# Nanobody substitutions against pyridoxamine 5'-phosphate oxidase

The target is pyridoxamine 5'-phosphate oxidase from Actinomycetes: MSATTSVELTKAERELLARPLHAILTVAPLPGRRPTPRPVWFEHQPDGSVEIITFARAGRVRRIREDPWAAVLVAAPPGEPEHWVSLEGPASIETDGVADVWRRIAGRYWDLGDPEKRATVEGFLEAEDPVRIVVRPAKVARGG

The starting nanobody, numbered sequentially along its chain like the target, is: EVQLVESGGGLVQAGGSLRLSCVASGITVSTQDMAWYRQPPGNERDWVATIFDLPPSYADSVKGRFTVSRDNAKNTLYLQMNSLEPEDTATYYCWDYDEEIWGQGTLVTVSS

In silico complex, binder last:
Amino acid sequence: MSATTSVELTKAERELLARPLHAILTVAPLPGRRPTPRPVWFEHQPDGSVEIITFARAGRVRRIREDPWAAVLVAAPPGEPEHWVSLEGPASIETDGVADVWRRIAGRYWDLGDPEKRATVEGFLEAEDPVRIVVRPAKVARGG
Amino acid sequence: EVQLVESGGGLVQAGGSLRLSCVASGITVSTQDMAWYRQPPGNERDWVATIFDLPPSYADSVKGRFTVSRDNAKNTLYLQMNSLEPEDTATYYCWDYDEEIWGQGTLVTVSS
Repeated sequence: MSATTSVELTKAERELLARPLHAILTVAPLPGRRPTPRPVWFEHQPDGSVEIITFARAGRVRRIREDPWAAVLVAAPPGEPEHWVSLEGPASIETDGVADVWRRIAGRYWDLGDPEKRATVEGFLEAEDPVRIVVRPAKVARGG
Repeated sequence: EVQLVESGGGLVQAGGSLRLSCVASGITVSTQDMAWYRQPPGNERDWVATIFDLPPSYADSVKGRFTVSRDNAKNTLYLQMNSLEPEDTATYYCWDYDEEIWGQGTLVTVSS
């Protein structure tokens, strides 16, 4: 499918998003500043939303509250055929269900049977009040 | 005015430990994407560790030995260095990716 404003994804795109790749997150920059893309852990949901967990005090949380928009890019790694998906849309900060979402996301990237990794994951929940970033895609760009 | 000041360097025997500090003013470390770099004598600055939303990441040469952390109450970035080797000898710098500034550095010398 060529460039479309639809939130519909192909099977191949859903498979790419199901892999534990890093997503590149961009939020609206501060006034007078340039955008600063950052890699994040994420989970793409059956309803099409994208979940990211962060500290409540992160600068990106303040930015989303002030300008509730985000973009998420996922690309196949080097050595594979080129394939990428960029999802953009409204973003919100949610405070319910954080622990369950965090554990699920972390388990995508780390083996939580490892005690040190599990302790780090659980310690994050006890740190500064983590929150969910929920991106609800309104536009899709794709290539490959 | 934003400033970063490193401290905690010194002479240490191989196998020893040091904790470096980077005290910030003019910014809040918890809102910044921060890193440690090092410059061995006669060489360019090499990346050591980065801390932001993902778990901290480390150069292969220091994984398992070095730990980066923050203390928000003291507005300080730390680098805990364990199992030091002579190859770790360098001037260590903290870096703020968002403000694009360096500290002045703190020298670590590891002797055998």

All structures and binding effects here are computed predictions, not measurements.

## Across the three CDR loops

The starting binder has no reliable pose, so its contacts are unknown. What happens on changing its Asp33 to Gly in CDR1 and Leu54 to Val in CDR2?

The mutant is inferior by the score and is dropped. It also lacks a reliable pose, so no contacts can explain the result.

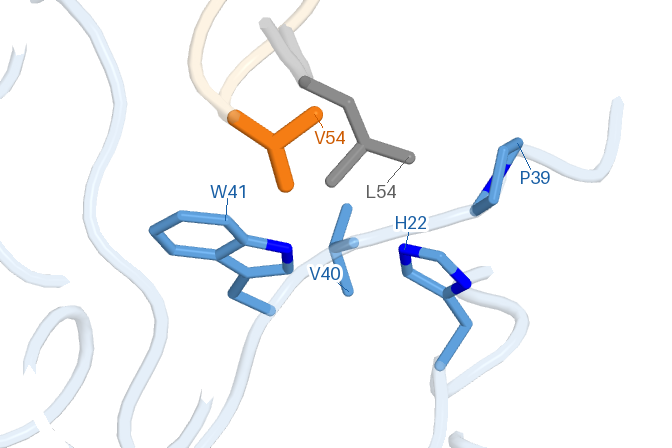
Binder Leu54 to Val near target His22, Pro39, Val40 and Trp41, with the old side chain gray, the new one orange and target residues blue. In every panel, a dashed line is a polar contact in that particular model; only those that persist from model to model count as bonds in the text.

From the same start, how does the binder fare with Val29 to Phe in CDR1 and Tyr97 to Leu in CDR3?

This pair is predicted to boost binding greatly and becomes the parent sequence. A defined pose appears, with binder Phe29 against target Arg62 and binder Leu97 grazing target Arg38. An aromatic ring can lie along an arginine side chain, which may help, but neither substitution is tested alone.

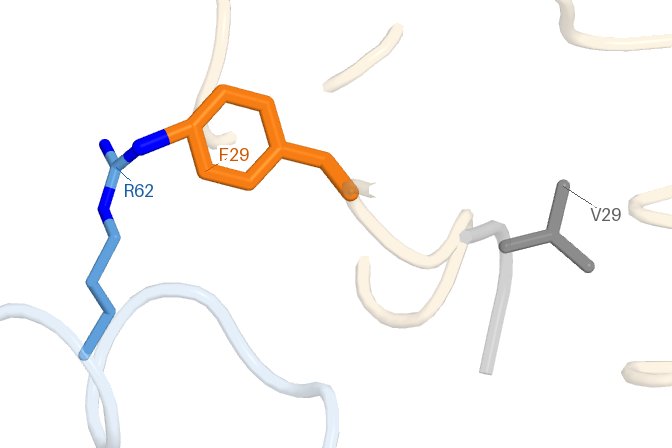
Binder Val29 to Phe beside target Arg62, with the old binder laid onto the new pose.

Binder Pro55 in CDR2 rests on target Trp41 and Trp110, while Leu97 brushes target Arg38. What follows from Pro55 to Arg with Leu97 to His?

The mutant is predicted to bind more weakly and is set aside. Binder Arg55 hydrogen-bonds to target His22, and binder His97 to target Thr36 and Arg38. However, binder Asp33 loses its salt bridge to target Arg60, and CDR2 loses packing on target Pro39 and Thr54. The new contacts apparently fail to repay those losses.

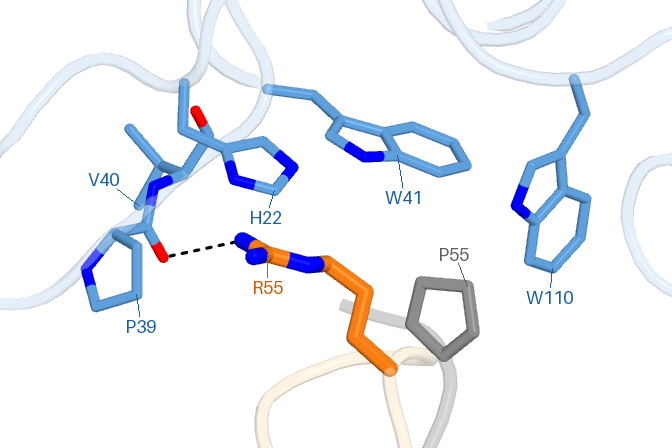
Binder Pro55 to Arg among target His22, Pro39, Val40, Trp41 and Trp110.

## The CDR2 loop

Binder Leu54 lies across target Pro39, Val40 and Trp41. What does Leu54 to Ile do by itself?

It is expected to hurt, so the parent sequence stands. Ile54 keeps target Val40 and Trp41 but trades Pro39 for His22. Isoleucine branches closer to the backbone, which may fit less well with the loop's present neighbours.

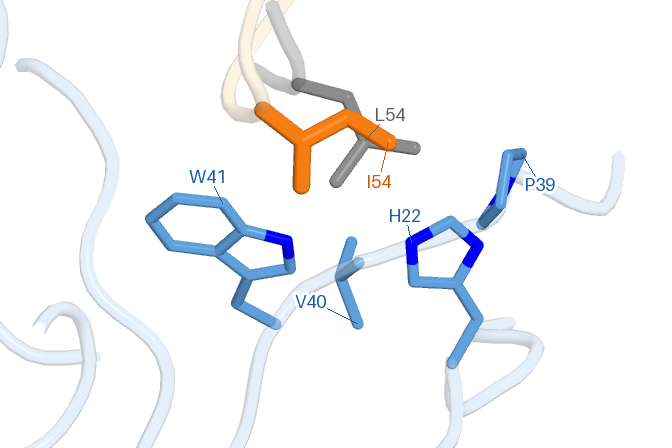
Binder Leu54 to Ile beside target His22, Pro39, Val40 and Trp41.

Binder Pro56, also in CDR2, makes no lasting contact with the target. How does Pro56 to Leu turn out?

It is predicted to diminish binding sharply and is discarded. The pose becomes uncertain. No lost side-chain contact explains this, though proline's rigid ring may support this version of the loop.

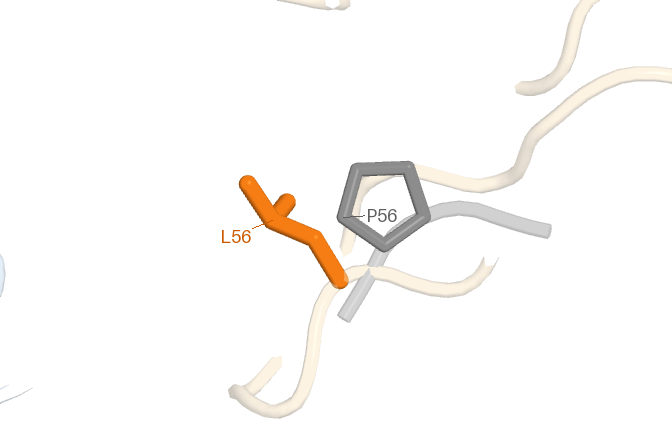
Binder Pro56 to Leu, with no target residue near enough to draw.

## Polar positions and their neighbours

In CDR1, binder Phe29 leans on target Arg62, and binder Asp33 forms salt bridges with target Arg38 and Arg60. What is the effect of Phe29 to Met with Asp33 to Glu?

The mutant is far inferior by the score and is not kept. No dependable pose remains. Glutamate preserves the charge but places it farther out, and methionine lacks the flat ring, so either substitution could be responsible.

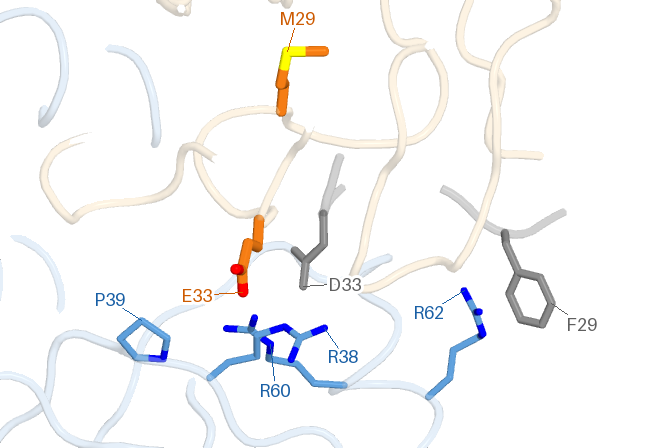
Binder Asp33 to Glu and Phe29 to Met near target Arg38, Pro39, Arg60 and Arg62.

Binder Gln32 in CDR1 sits against target Phe55, Arg57 and Ala58. What comes of Gln32 to Asn?

Predicted binding is essentially unchanged, and the parent sequence keeps Gln32. The shorter amide hydrogen-bonds to the backbone of target Gly59. Elsewhere, binder Asn72 meets target Glu128, and binder Glu99 gains a backbone hydrogen bond to target Arg33 and a salt bridge to Arg62. These gains seem to offset the lost packing.

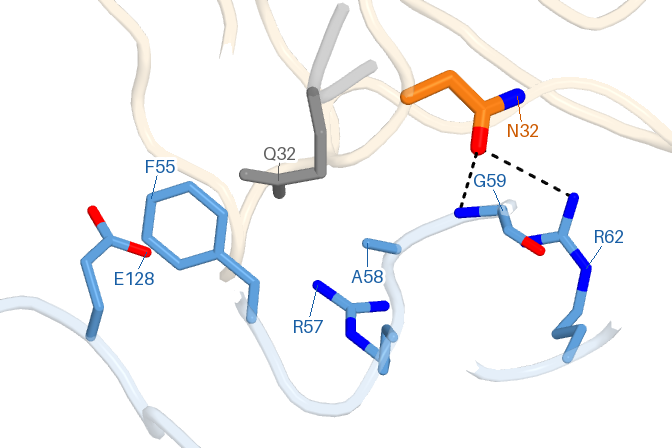
Binder Gln32 to Asn near target Phe55, Arg57, Ala58, Gly59, Arg62 and Glu128.

Binder Asp53 in CDR2 touches and hydrogen-bonds to target Thr54, and forms a salt bridge with target Arg60. How does Asp53 to Trp compare?

It is predicted to bind much more weakly and is rejected. The model no longer places the binder with confidence. Tryptophan removes the charge that pairs with Arg60 and adds bulk, and both probably count against it.

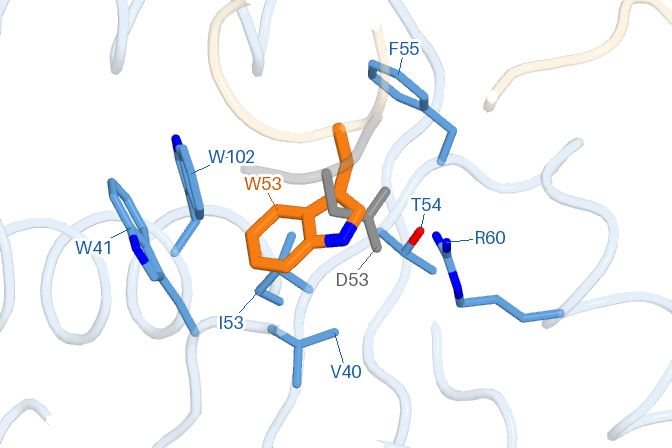
Binder Asp53 to Trp among target residues including Thr54, Phe55, Arg60 and Trp102.

Binder Ser30 in CDR1 contacts target Arg57, and binder Glu99 in CDR3 just reaches target Arg33 and Arg62. What about Ser30 to Thr with Glu99 to Arg?

Together they are expected to hurt, and neither is retained. Thr30 adds contact with target Phe55, but Arg99 brings a positive charge close to target Arg62. Repulsion is the likelier cause, although the substitutions are not separated.

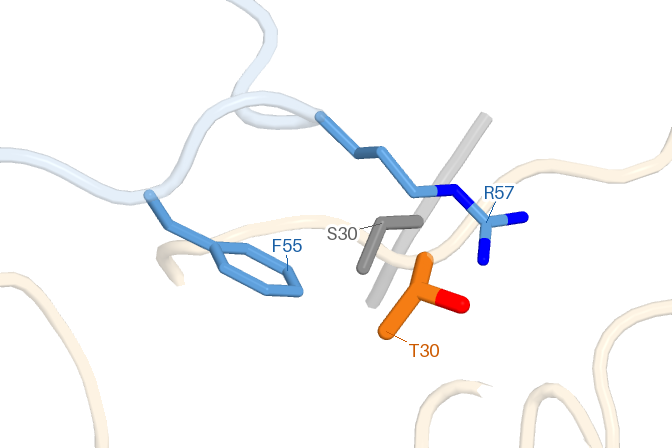
Binder Ser30 to Thr beside target Phe55 and Arg57.

Binder Pro55 contacts target Trp41 and Trp110. Binder Asp98 in CDR3 forms salt bridges with target Arg38 and Arg63, plus a backbone hydrogen bond to target Arg33. How does Pro55 to Ile fare alongside Asp98 to Ser?

The combination is predicted to diminish binding greatly, leaving the parent sequence in place. Ser98 keeps the hydrogen bond but cannot form salt bridges, a plausible cost on this arginine-rich surface. The pose also shifts: binder Ile55 meets target Val40 and Trp41, while binder Leu54 leaves target Pro39, Val40 and Trp41 for Trp102 and Phe124.

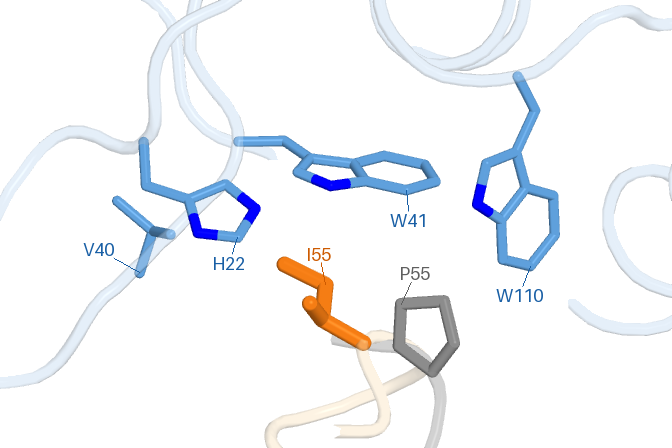
Binder Pro55 to Ile near target His22, Val40, Trp41 and Trp110.

Binder Asp53 still engages target Thr54 and Arg60. What happens with Asp53 to Phe?

This mutant is far inferior by the score and is dropped. As with tryptophan, no trustworthy pose is found. Both results suggest that the site prefers a small acid to an aromatic ring, though they cannot separate charge from size.

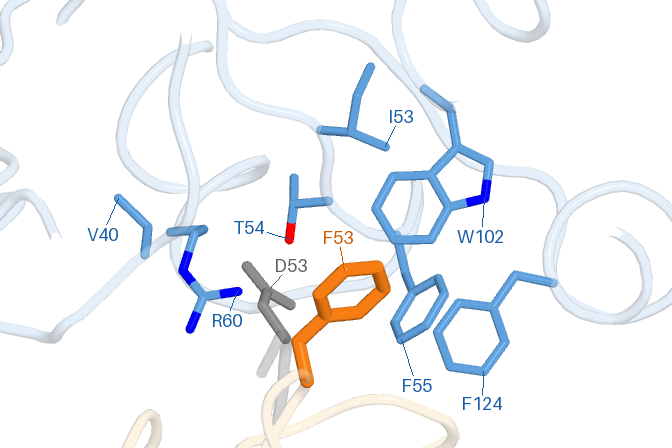
Binder Asp53 to Phe among target residues including Thr54, Phe55, Arg60 and Phe124.

## Nonpolar positions in CDR1 and CDR2

In CDR2, binder Phe52 sits on target Pro39, and binder Leu54 covers target Pro39, Val40 and Trp41. What results from Phe52 to Ile with Leu54 to Ile?

The mutant is predicted to bind more tightly and takes over as the parent sequence. Ile52 stays on Pro39, while Ile54 adds target His22 without surrendering Pro39. Since Leu54 to Ile alone is unfavorable, the smaller residue at 52 makes the difference here, perhaps by giving Ile54 room to settle.

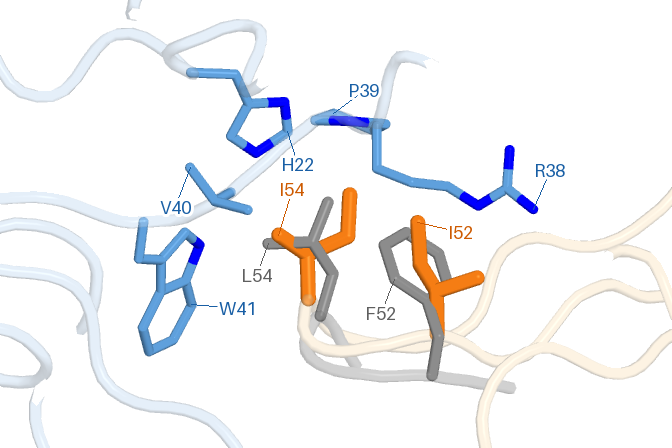
Binder Leu54 to Ile and Phe52 to Ile near target His22, Arg38, Pro39, Val40 and Trp41.

Binder Thr28 in CDR1 has no consistent target contact, while Phe29 lies against target Arg62. What do Thr28 to Arg and Phe29 to Leu do?

They are expected to hurt considerably and are not carried forward. Neither new residue holds a contact, and binder Asp98 loses its salt bridge to target Arg63. Binder Asp53 gains packing on target Phe55, and binder Arg70 pairs with target Glu128, apparently without compensating. The missing ring, the added positive charge or both may be responsible.

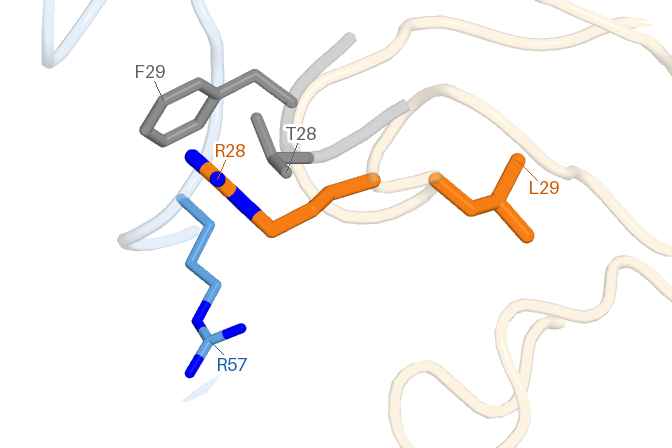
Binder Phe29 to Leu and Thr28 to Arg near target Arg57, with the old binder laid onto the new pose.

Binder Phe29 touches target Arg62, and binder Ile54 spans target His22, Pro39, Val40 and Trp41. What if both revert, Phe29 to Val and Ile54 to Leu?

The mutant is predicted to bind far more weakly, so both reversions are discarded. Val29 makes no stable contact and Leu54 loses His22, although binder Thr31 gains a backbone hydrogen bond with target Gly59. Every replacement of Phe29 accompanies a steep predicted decline, suggesting that the ring matters, but each comes with a second substitution.

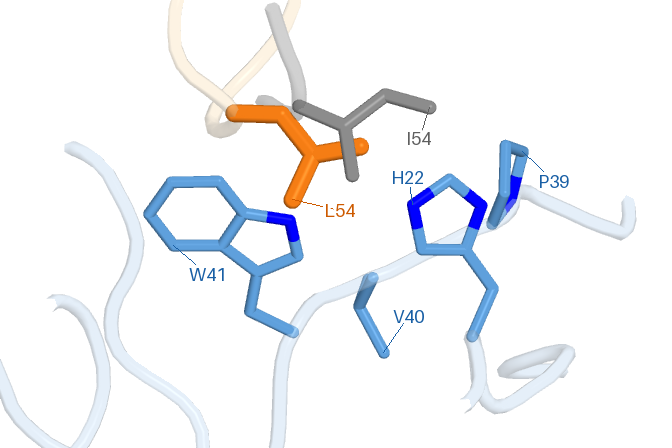
Binder Ile54 to Leu beside target His22, Pro39, Val40 and Trp41.

Binder Pro55 still rests on target Trp41 and Trp110. What does Pro55 to Ile do alone in the current parent sequence?

It is predicted to boost binding, and this mutant becomes the parent sequence. Ile55 keeps only Trp41, but binder Thr31, Asp53 and Ile54 all gain packing on target Phe55. Ile54 leaves target Pro39 and Val40, and binder Phe29 leaves target Arg62. Removing proline may let CDR2 settle around the target's Phe55. This also casts suspicion on Asp98 to Ser in the earlier pair, though positions 52 and 54 differ between the two backgrounds.

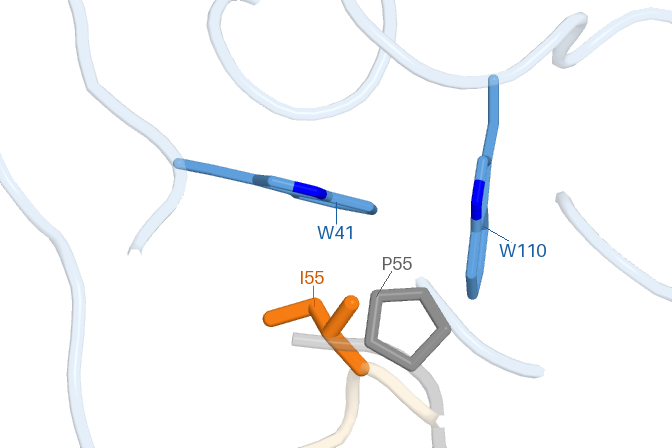
Binder Pro55 to Ile beside target Trp41 and Trp110.

Binder Ile52 contacts target Pro39, and binder Ile54 now nestles among target Phe55, Trp102, Thr120 and Phe124. How do Ile52 to Lys and Ile54 to Val perform?

They are predicted to diminish binding severely and are left behind. The pose is no longer reliable. Lysine brings positive charge toward an arginine-rich face, and valine may underfill the aromatic pocket, but their shares are unknown.

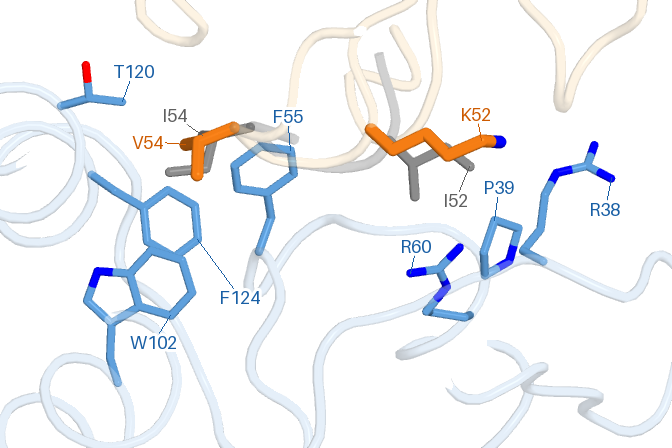
Binder Ile54 to Val and Ile52 to Lys near target Arg38, Pro39, Phe55, Arg60, Trp102, Thr120 and Phe124.

Binder Pro56 now grazes target Trp110. What does Pro56 to Leu do in this setting?

The mutant is about level by the score, and the parent sequence keeps Pro56. Leu56 makes no lasting contact. Binder Ile54 loses target Phe55 but gains Trp41 and Trp110, while binder Ile55 gains target His22. The same substitution is very costly in the earlier loop, so this proline's importance appears to depend on its neighbours.

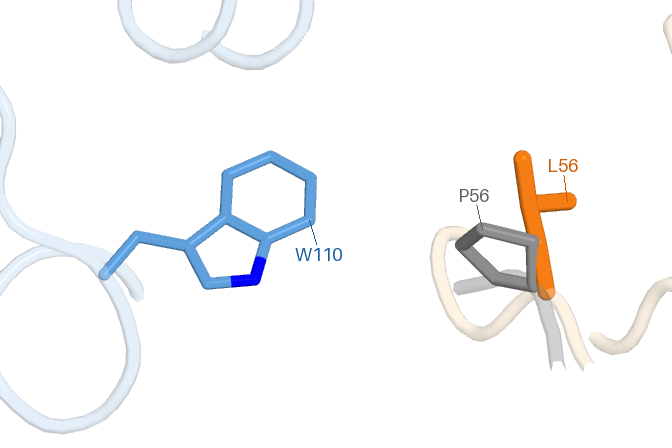
Binder Pro56 to Leu beside target Trp110.

## The whole interface

The best design carries Val29 to Phe, Phe52 to Ile, Leu54 to Ile, Pro55 to Ile and Tyr97 to Leu. It has a confidently modelled interface and is predicted to bind far more tightly than the start.

Its sequence is: EVQLVESGGGLVQAGGSLRLSCVASGITFSTQDMAWYRQPPGNERDWVATIIDIIPSYADSVKGRFTVSRDNAKNTLYLQMNSLEPEDTATYYCWDLDEEIWGQGTLVTVSS

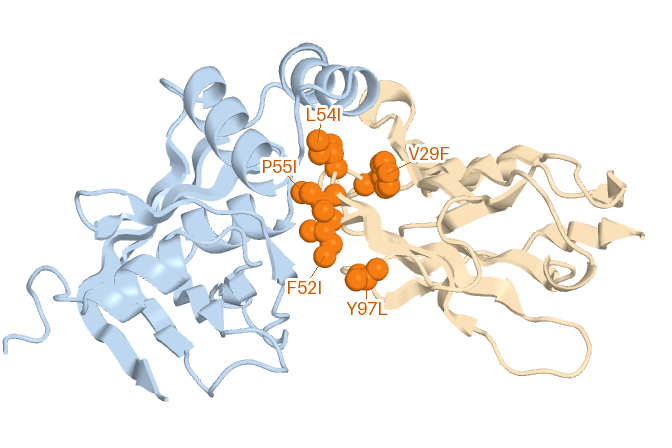
The final complex, with the target pale blue, the binder pale orange and side chains that differ from the start as orange spheres.

The predictions favor acids facing the target's arginines. Binder Asp33 pairs with target Arg38 and Arg60, binder Asp53 with Arg60, and binder Asp98 with Arg38. Asp53 also hydrogen-bonds to target Thr54.

They also favor branched hydrophobic side chains in CDR2: binder Ile52 on target Pro39, Ile55 on target Trp41, and Ile54 among target Phe55, Trp102, Thr120 and Phe124. Binder Thr31, Asp53 and framework Arg70 add packing on target Phe55, and framework Asn72 hydrogen-bonds to target Glu128.

Binder Phe29 and Leu97 are favored as a pair. Leu97 packs on target Arg38 and makes a backbone hydrogen bond to it. Phe29 ends with only a backbone hydrogen bond to target Arg57, so the final contacts do not explain the apparent preference for its ring.

The predictions argue against aromatic residues at binder position 53 and, from paired substitutions only, against replacing Asp33, Asp98 or Phe29 or adding positive charge to the loops. CDR2 substitutions are best judged together, since their predicted effects depend on the surrounding sequence.